Mutations in a minibinder against ATP synthase subunit delta

The target is ATP synthase subunit delta from Mycoplasmatota, or possibly one domain of it.

Target sequence: MRTSNHAKALFELAKEANKIDLIQYQFESFKEELKVMNTWIEMMDSPMLLASEKIKKIDALGYDVLFLSFLKMLTEKNQMHAIFDIFSQWNKRVRTYLKIAHVNIISAKHISKEVETRLQEAIQKTFPHHSVSLHMHVDKHLIGGIKVIYQGQALDRSVARELEELYQML

Starting binder sequence: SDEEIDRIISDFTDELIEVVDEALESGKKTDREVYRELLEVKERYIKEHGLEGDPDVIFILEVLVGVPFPAFIVRRKQQ

The predicted pose of the binder on its target:
């Protein structure tokens, strides 16, 4: 809930400023930098570092003032640890705005290109106001069946799900 | 034939969309009721078109049931 509110606020500000593409690029770059900055998030949420020092470290990233201000607000609230969840929520809003529907299909078995092509064409009808981006994945842990994910909503029709439900009833 | 299969898939998809659109317009159906209706359409299409022996087509219909339902949930939240 709170991460969704942060992502919404950033998105609305970026939209008003015509900076959605810029902020998306910078957010992606920041996410990649965090992978090699081992303790950075912990430092930004730590009471052991002065607020002025946190702000200097954020300014050193060199991003647009809108994104830097957002990061400063997060560290001030000790919520930098939620940055990846905020990014996920930000991406959902940007994808809707750009009218791209990302559909993830997880299957127990490899899917032929012919089947994938037919799925792409059929799924497009479900999203007449979007351009569908279909992402096919194989996960043998499903045992059989499929799982479909769209904007964080999932329908799990796997054999593994059925077995799990049976075990819970025992 | 490939053309007949493509038409069956297209008609099936149109019917799933109609189920979802009607449910959104009425606001009277639970998530479970909508999901059950989508499954019933799939079972009817398999039987009426004799698709029991076509595992690739059955798989396609199975996936297509799985798309409109998450889309329905998202669309309802946006209302």

All structures and effects described here come from a structural model and remain unverified by measurement.

The first candidate, L39E/E62K, changes binder L39 in helix 2, which grazes target R157, and binder E62 in helix 3, which forms a salt bridge with it. With these mutations, the binder is predicted to bind about as tightly as the starting design, which remains the incumbent. E39 takes over the salt bridge while K62 rests against target I146, so one ion pair may simply replace another.

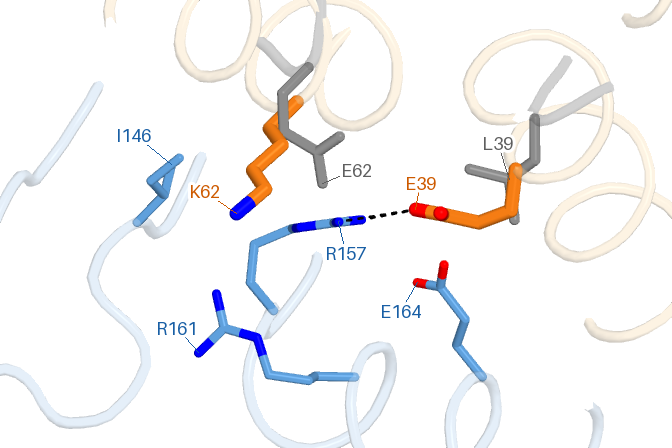
E62K and L39E near target I146, R157, R161 and E164, with old side chains gray, new ones orange and target residues blue. Throughout, dashed lines are the polar contacts of just the one model drawn; the description keeps to bonds found in a majority of the models.

L39Y/A71Y enlarges binder L39 and also A71, a helix 3 residue lying against target F127 and Y150. The predicted effect on binding is essentially nil, and neither mutation is kept. Binder Y39 and Y35 now pack against target R157, and Y71 additionally reaches target T126. The rings seem to be accommodated without adding useful grip.

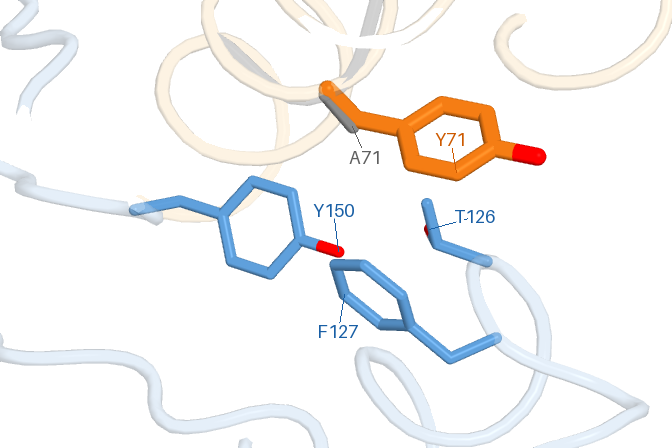
A71Y beside target T126, F127 and Y150.

D14S/I60W alters binder D14 in helix 1, the salt-bridge partner of target K125, and I60 in helix 3, which contacts target V115, R118 and L119. The predicted affinity declines sharply, and the candidate is dropped. No reliable binding arrangement emerges. The lost charge, crowding by tryptophan, or both could be responsible.

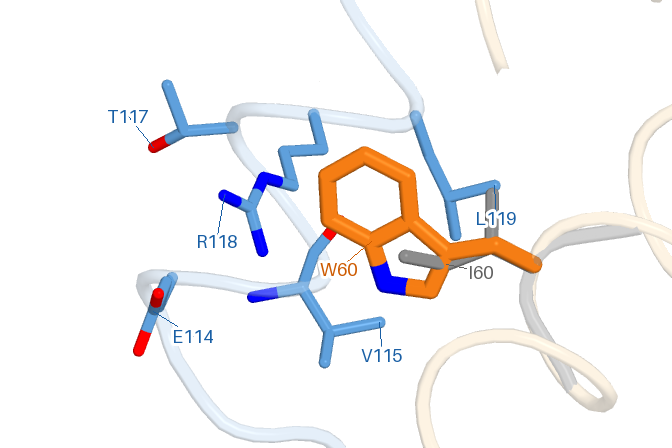
I60W laid onto the earlier design's pose, with target E114, V115, T117, R118 and L119.

D14Q/V63L neutralizes binder D14 and lengthens V63, which sits in helix 3 against target I105, L119 and I146. The pair is predicted to be strongly unfavorable and is discarded. The model cannot place the binder with confidence. Glutamine cannot form the salt bridge, and leucine may fit poorly in the space valine occupies.

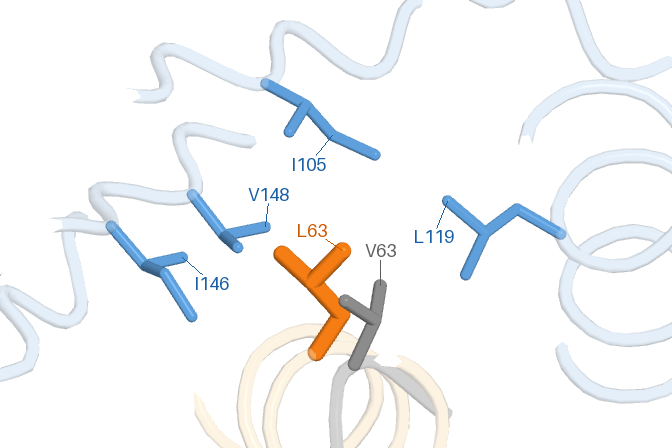
V63L among target I105, L119, I146 and V148.

E62R/V74H reverses the binder charge facing target R157 and replaces V74, which lies in helix 3 against target Y150, Q151 and Q153. Incorporating both is not expected to alter affinity appreciably, and the incumbent stands. The binder shifts, R62 leans on target I146, and H74 finds no stable partner. Binder Y35 loses its hydrogen bond to target R157 and P70 leaves target Q153, but binder K42 also escapes the like charge of R157, which may offset these losses.

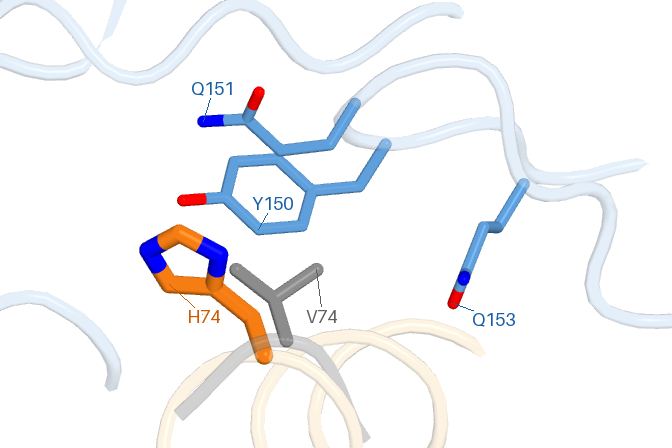
V74H near target Y150, Q151 and Q153.

D14P/K77T replaces the binder aspartate paired with target K125, along with K77 in helix 3, which only brushes target Q153. With these mutations, the binder is predicted to bind far less tightly, so they are set aside. No dependable complex is obtained. Proline removes the charge and may disrupt helix 1. All three D14 substitutions fare very poorly, suggesting that the aspartate matters, although each comes with a second mutation.

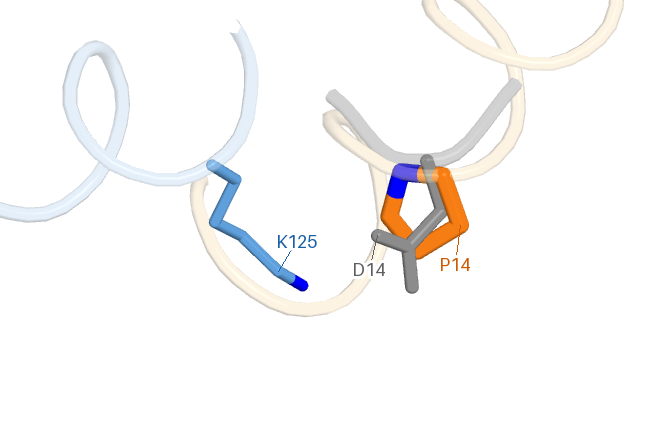
D14P laid onto the earlier design's pose, with target K125.

I17V/P70L shortens binder I17, which packs from helix 1 against target K125 and T126, and replaces P70, which meets target Q153 and L155 from helix 3. The predicted effect is a large improvement in binding, and this candidate becomes the incumbent. V17 makes only faint contact, while binder D14 packs closer to target K125. L70 spreads across target V148, I149, Y150, Q153, A154 and L155. Leucine is the likelier source of the gain, since it covers a largely hydrophobic strand surface and restores a backbone amide hydrogen to the helix.

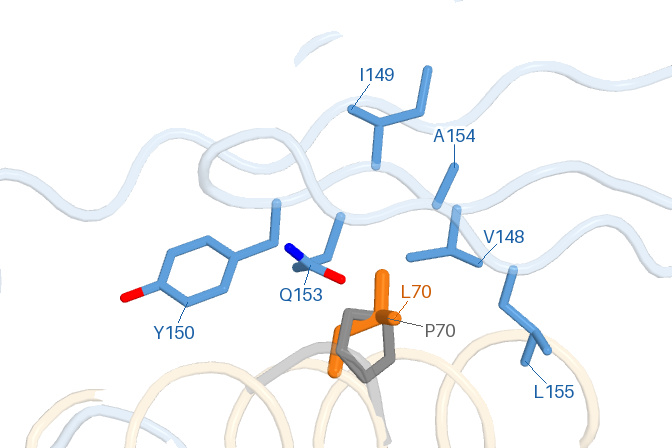
P70L against target V148, I149, Y150, Q153, A154 and L155.

V63K/Q78Y puts a charge at binder V63, amid target I105, L119 and I146, and a ring at Q78, which skims target Q151 from the end of helix 3. The predicted affinity falls steeply, and the incumbent is retained. The binder's placement is too uncertain to assign contacts. Burying lysine among hydrophobic side chains is a plausible cause.

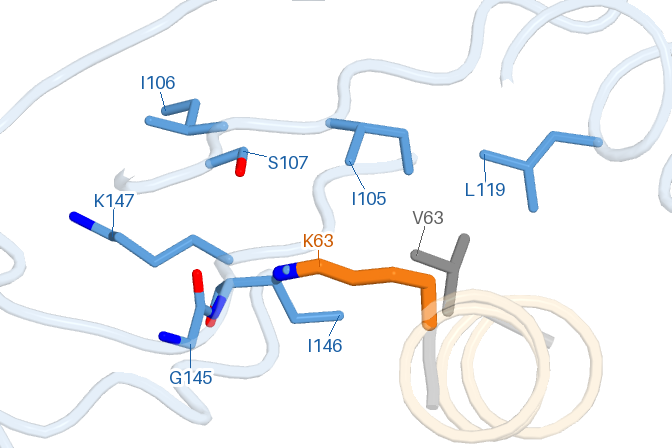
V63K laid onto the earlier design's pose, with target I105, I106, S107, L119, G145, I146 and K147.

E62A/L70E removes the binder glutamate that contacts target I146 and R157, and places an acid where L70 covers the target strands. This combination is predicted to be unfavorable and is not kept. A62 scarcely reaches I146. E70 hydrogen-bonds to the backbone of target L155 but packs only against that residue and V148. Binder S10 and D14 loosen on target K125, and Y35 loses its bond to target R157. The new hydrogen bond probably cannot repay the lost hydrophobic coverage, though E62A may contribute.

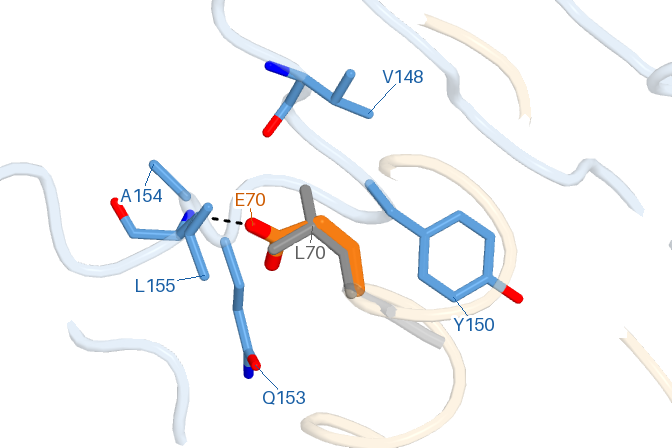
L70E with target V148, Y150, Q153, A154 and L155, the old binder laid onto the new pose.

V17I/F59L restores isoleucine at binder position 17, where valine hardly meets target K125 and T126, and replaces F59 in helix 3, which contacts target S107, I111, V115 and I146. Incorporating both is expected to boost affinity, and the candidate becomes the incumbent. I17 again packs against K125 and T126, while L59 keeps only I111 and I146. Binder S10, D14 and L64 also lose some contact. Renewed packing at 17 or an easier fit at 59 could explain the gain. Either way, the earlier improvement evidently does not require V17.

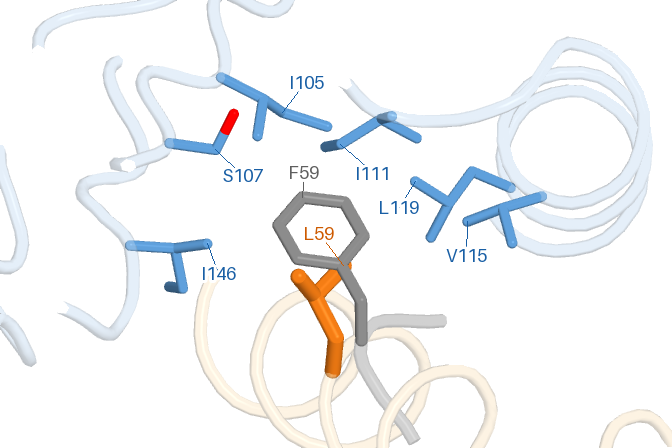
F59L near target I105, S107, I111, V115, L119 and I146.

T13N/V74W changes binder T13, which rests on target K125 from helix 1, and V74, now against target Y150 and Q151. With these mutations, the binder is predicted to bind just as tightly, and the incumbent stays. N13 packs against target A122 and hydrogen-bonds to its backbone, while W74 reaches the same partners as valine. Binder I5 and I73 lose contact with target R118 and Q153, respectively, so gains and losses may cancel.

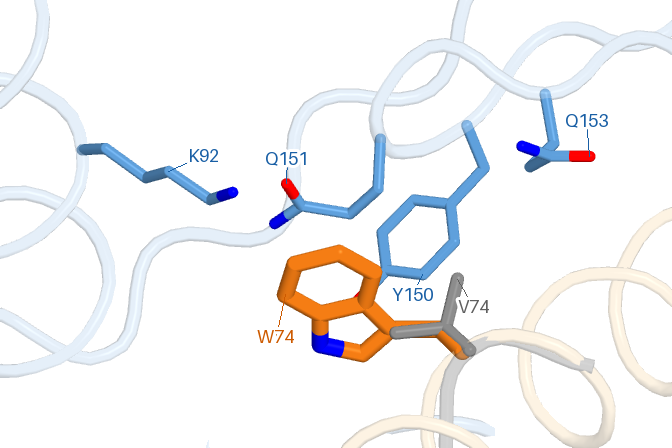
V74W near target K92, Y150, Q151 and Q153.

Y35H/P68A replaces binder Y35 in helix 2, which packs against target L155 and hydrogen-bonds to R157, and P68 in helix 3, which grazes target T126. The predicted effect is improved binding, and both mutations enter the incumbent. H35 keeps L155 but gives up the hydrogen bond, and A68 remains peripheral. Binder L39 and L64 gain packing on target R157 and L119, S10 regains a backbone hydrogen bond to target K125, and K77 loses its bond to target Q153. Removing proline may let helix 3 seat better, but the two mutations are not tested apart.

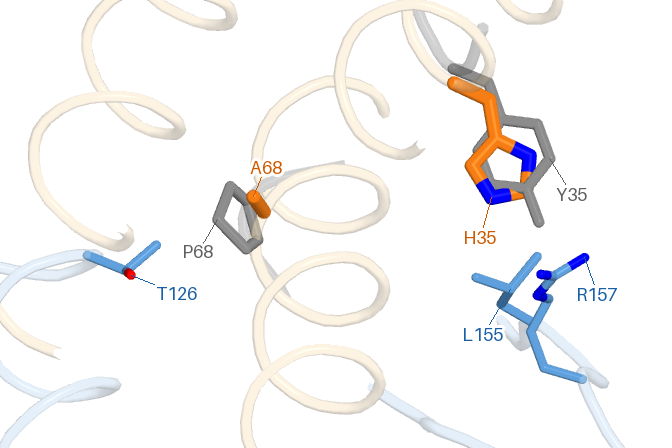
Y35H and P68A with target T126, L155 and R157.

I60Q/A68M makes binder I60 polar where it meets target V115, R118 and L119, and extends A68, which lightly touches target T126. The predicted affinity declines, and the candidate is dropped. Q60 keeps V115 and L119 and hydrogen-bonds to R118, M68 packs against T126, and binder T13 reaches target A122. However, binder D2 loses its salt bridge to R118, I17 leaves T126, and D56 leaves V115. An amide probably suits this hydrophobic patch less well, and methionine may displace I17.

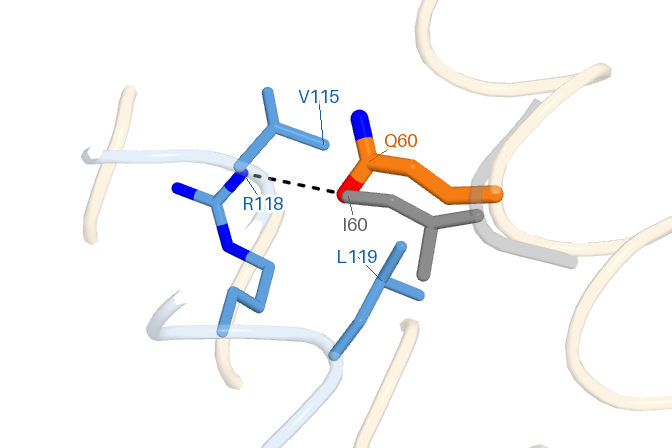
I60Q beside target V115, R118 and L119.

D6N/I73R neutralizes binder D6 in helix 1, a salt-bridge partner of target R118, and replaces I73 in helix 3, which lies against target Q153. The pair has essentially no predicted effect and is not adopted. Both new residues hydrogen-bond to the same partners, suggesting that polar contacts suffice at these positions.

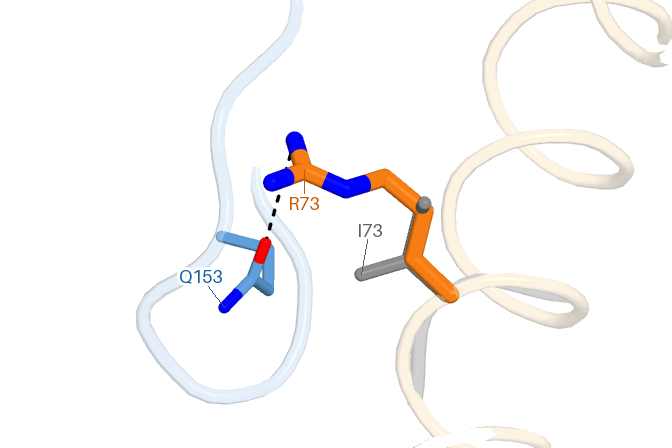
I73R beside target Q153.

V63A/L64Q shrinks binder V63, which contacts target I105, L119 and I146, and makes its neighbor L64 polar where it meets target L119 and A122. Incorporating both is expected to reduce affinity, so the incumbent stands. A63 retains only L119. Q64 packs against target A122 and I123 and hydrogen-bonds to T126 and the A122 backbone. These bonds apparently do not compensate for the thinner hydrophobic packing.

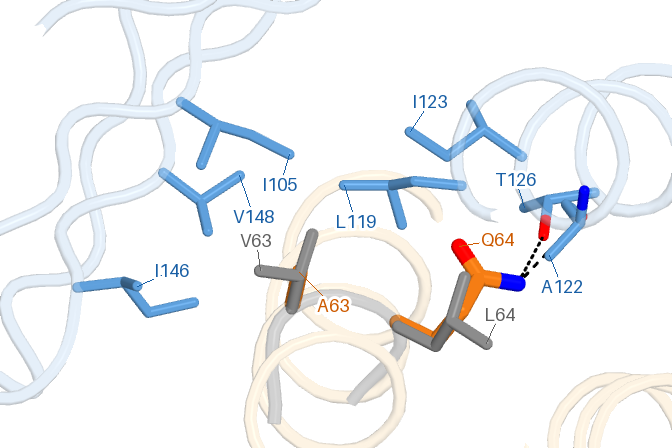
L64Q and V63A with target I105, L119, A122, I123, T126, I146 and V148.

I5Y/D6W places aromatic rings in helix 1, where binder I5 packs against target R118 and D6 pairs with its charge. With these mutations, the binder is predicted to bind less tightly, and they are discarded. Y5 has no lasting contact, W6 lies against R118, and binder I60 loses touch with that arginine. Since D6N is tolerated, bulk or the loss of a polar partner is a likelier cause than lost charge alone.

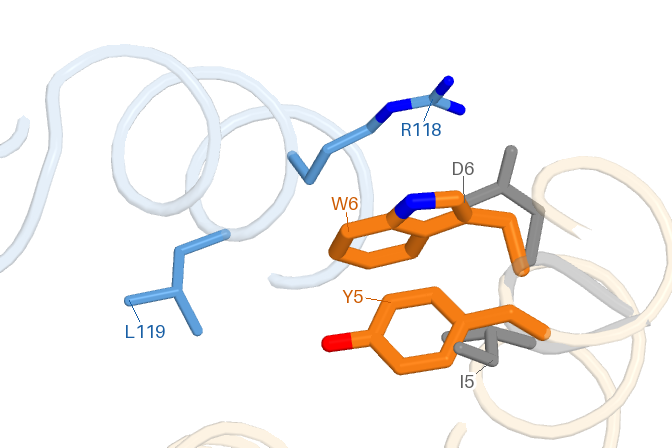
D6W and I5Y near target R118 and L119.

E62A/V63M truncates binder E62, which contacts target I146 and R157, and lengthens V63 amid target I105, L119 and I146. The predicted effect is a large reduction in binding, and the incumbent is retained. A62 has little contact left. M63 additionally reaches target I111 and M136, but binder I60 leaves target L119, and L39 and K42 move away from target R157. Methionine may wedge the surfaces apart despite its wider reach, and the missing salt bridge may add to the cost.

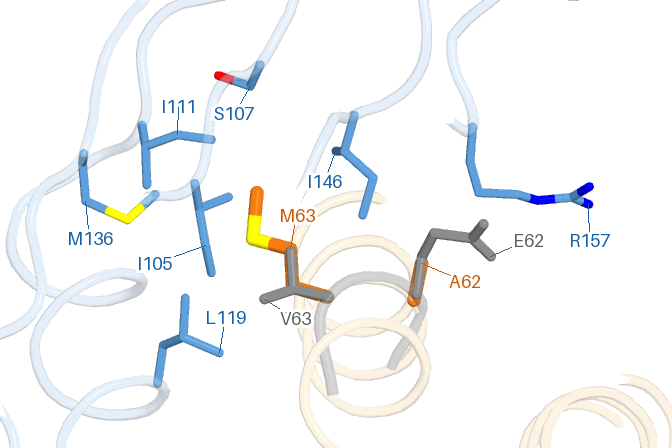
V63M and E62A with target I105, S107, I111, L119, M136, I146 and R157.

The best design overall is Y35H/F59L/P68A/P70L relative to the start. It has a confidently modelled interface and is predicted to bind far better than the starting design.

Final binder sequence: SDEEIDRIISDFTDELIEVVDEALESGKKTDREVHRELLEVKERYIKEHGLEGDPDVILILEVLVGVAFLAFIVRRKQQ

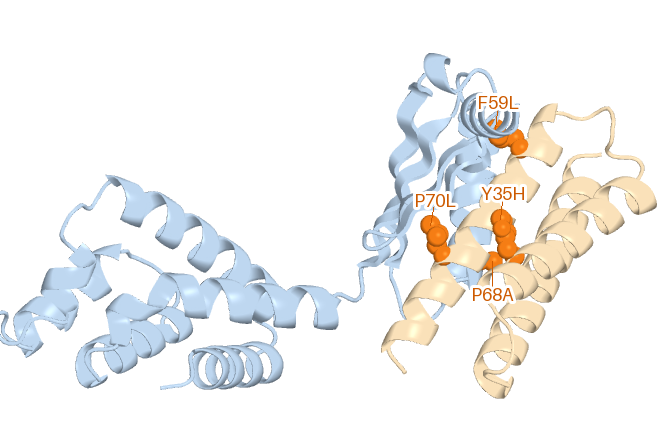
The final complex, with the target pale blue, the binder pale orange and side chains that differ from the start as orange spheres.

The predictions favor a binder whose helix 3 lays medium-sized aliphatic side chains between the target's helix and strands. Binder L70 covers the target strand surface from V148 to L155, L59 meets target I111, I60 and L64 flank target L119, and V67 rests on target I123, T126 and F127. Valine is preferred at binder position 63, against target I105, L119 and I146, since every candidate with a smaller, larger or charged residue there fares worse. Around this core, the predictions favor binder D14 opposite target K125, I17 against target K125 and T126, an acidic or polar residue at binder position 6 for target R118, and H35 against target L155. Binder positions 13, 39, 71, 73 and 74 appear more permissive, and the salt bridge from binder E62 to target R157 can be lost in some combinations. The changes to avoid are proline at binder positions 14, 68 and 70, polar or charged residues in the hydrophobic core, and bulky rings around target R118, with the caveat that each is inferred from paired mutations.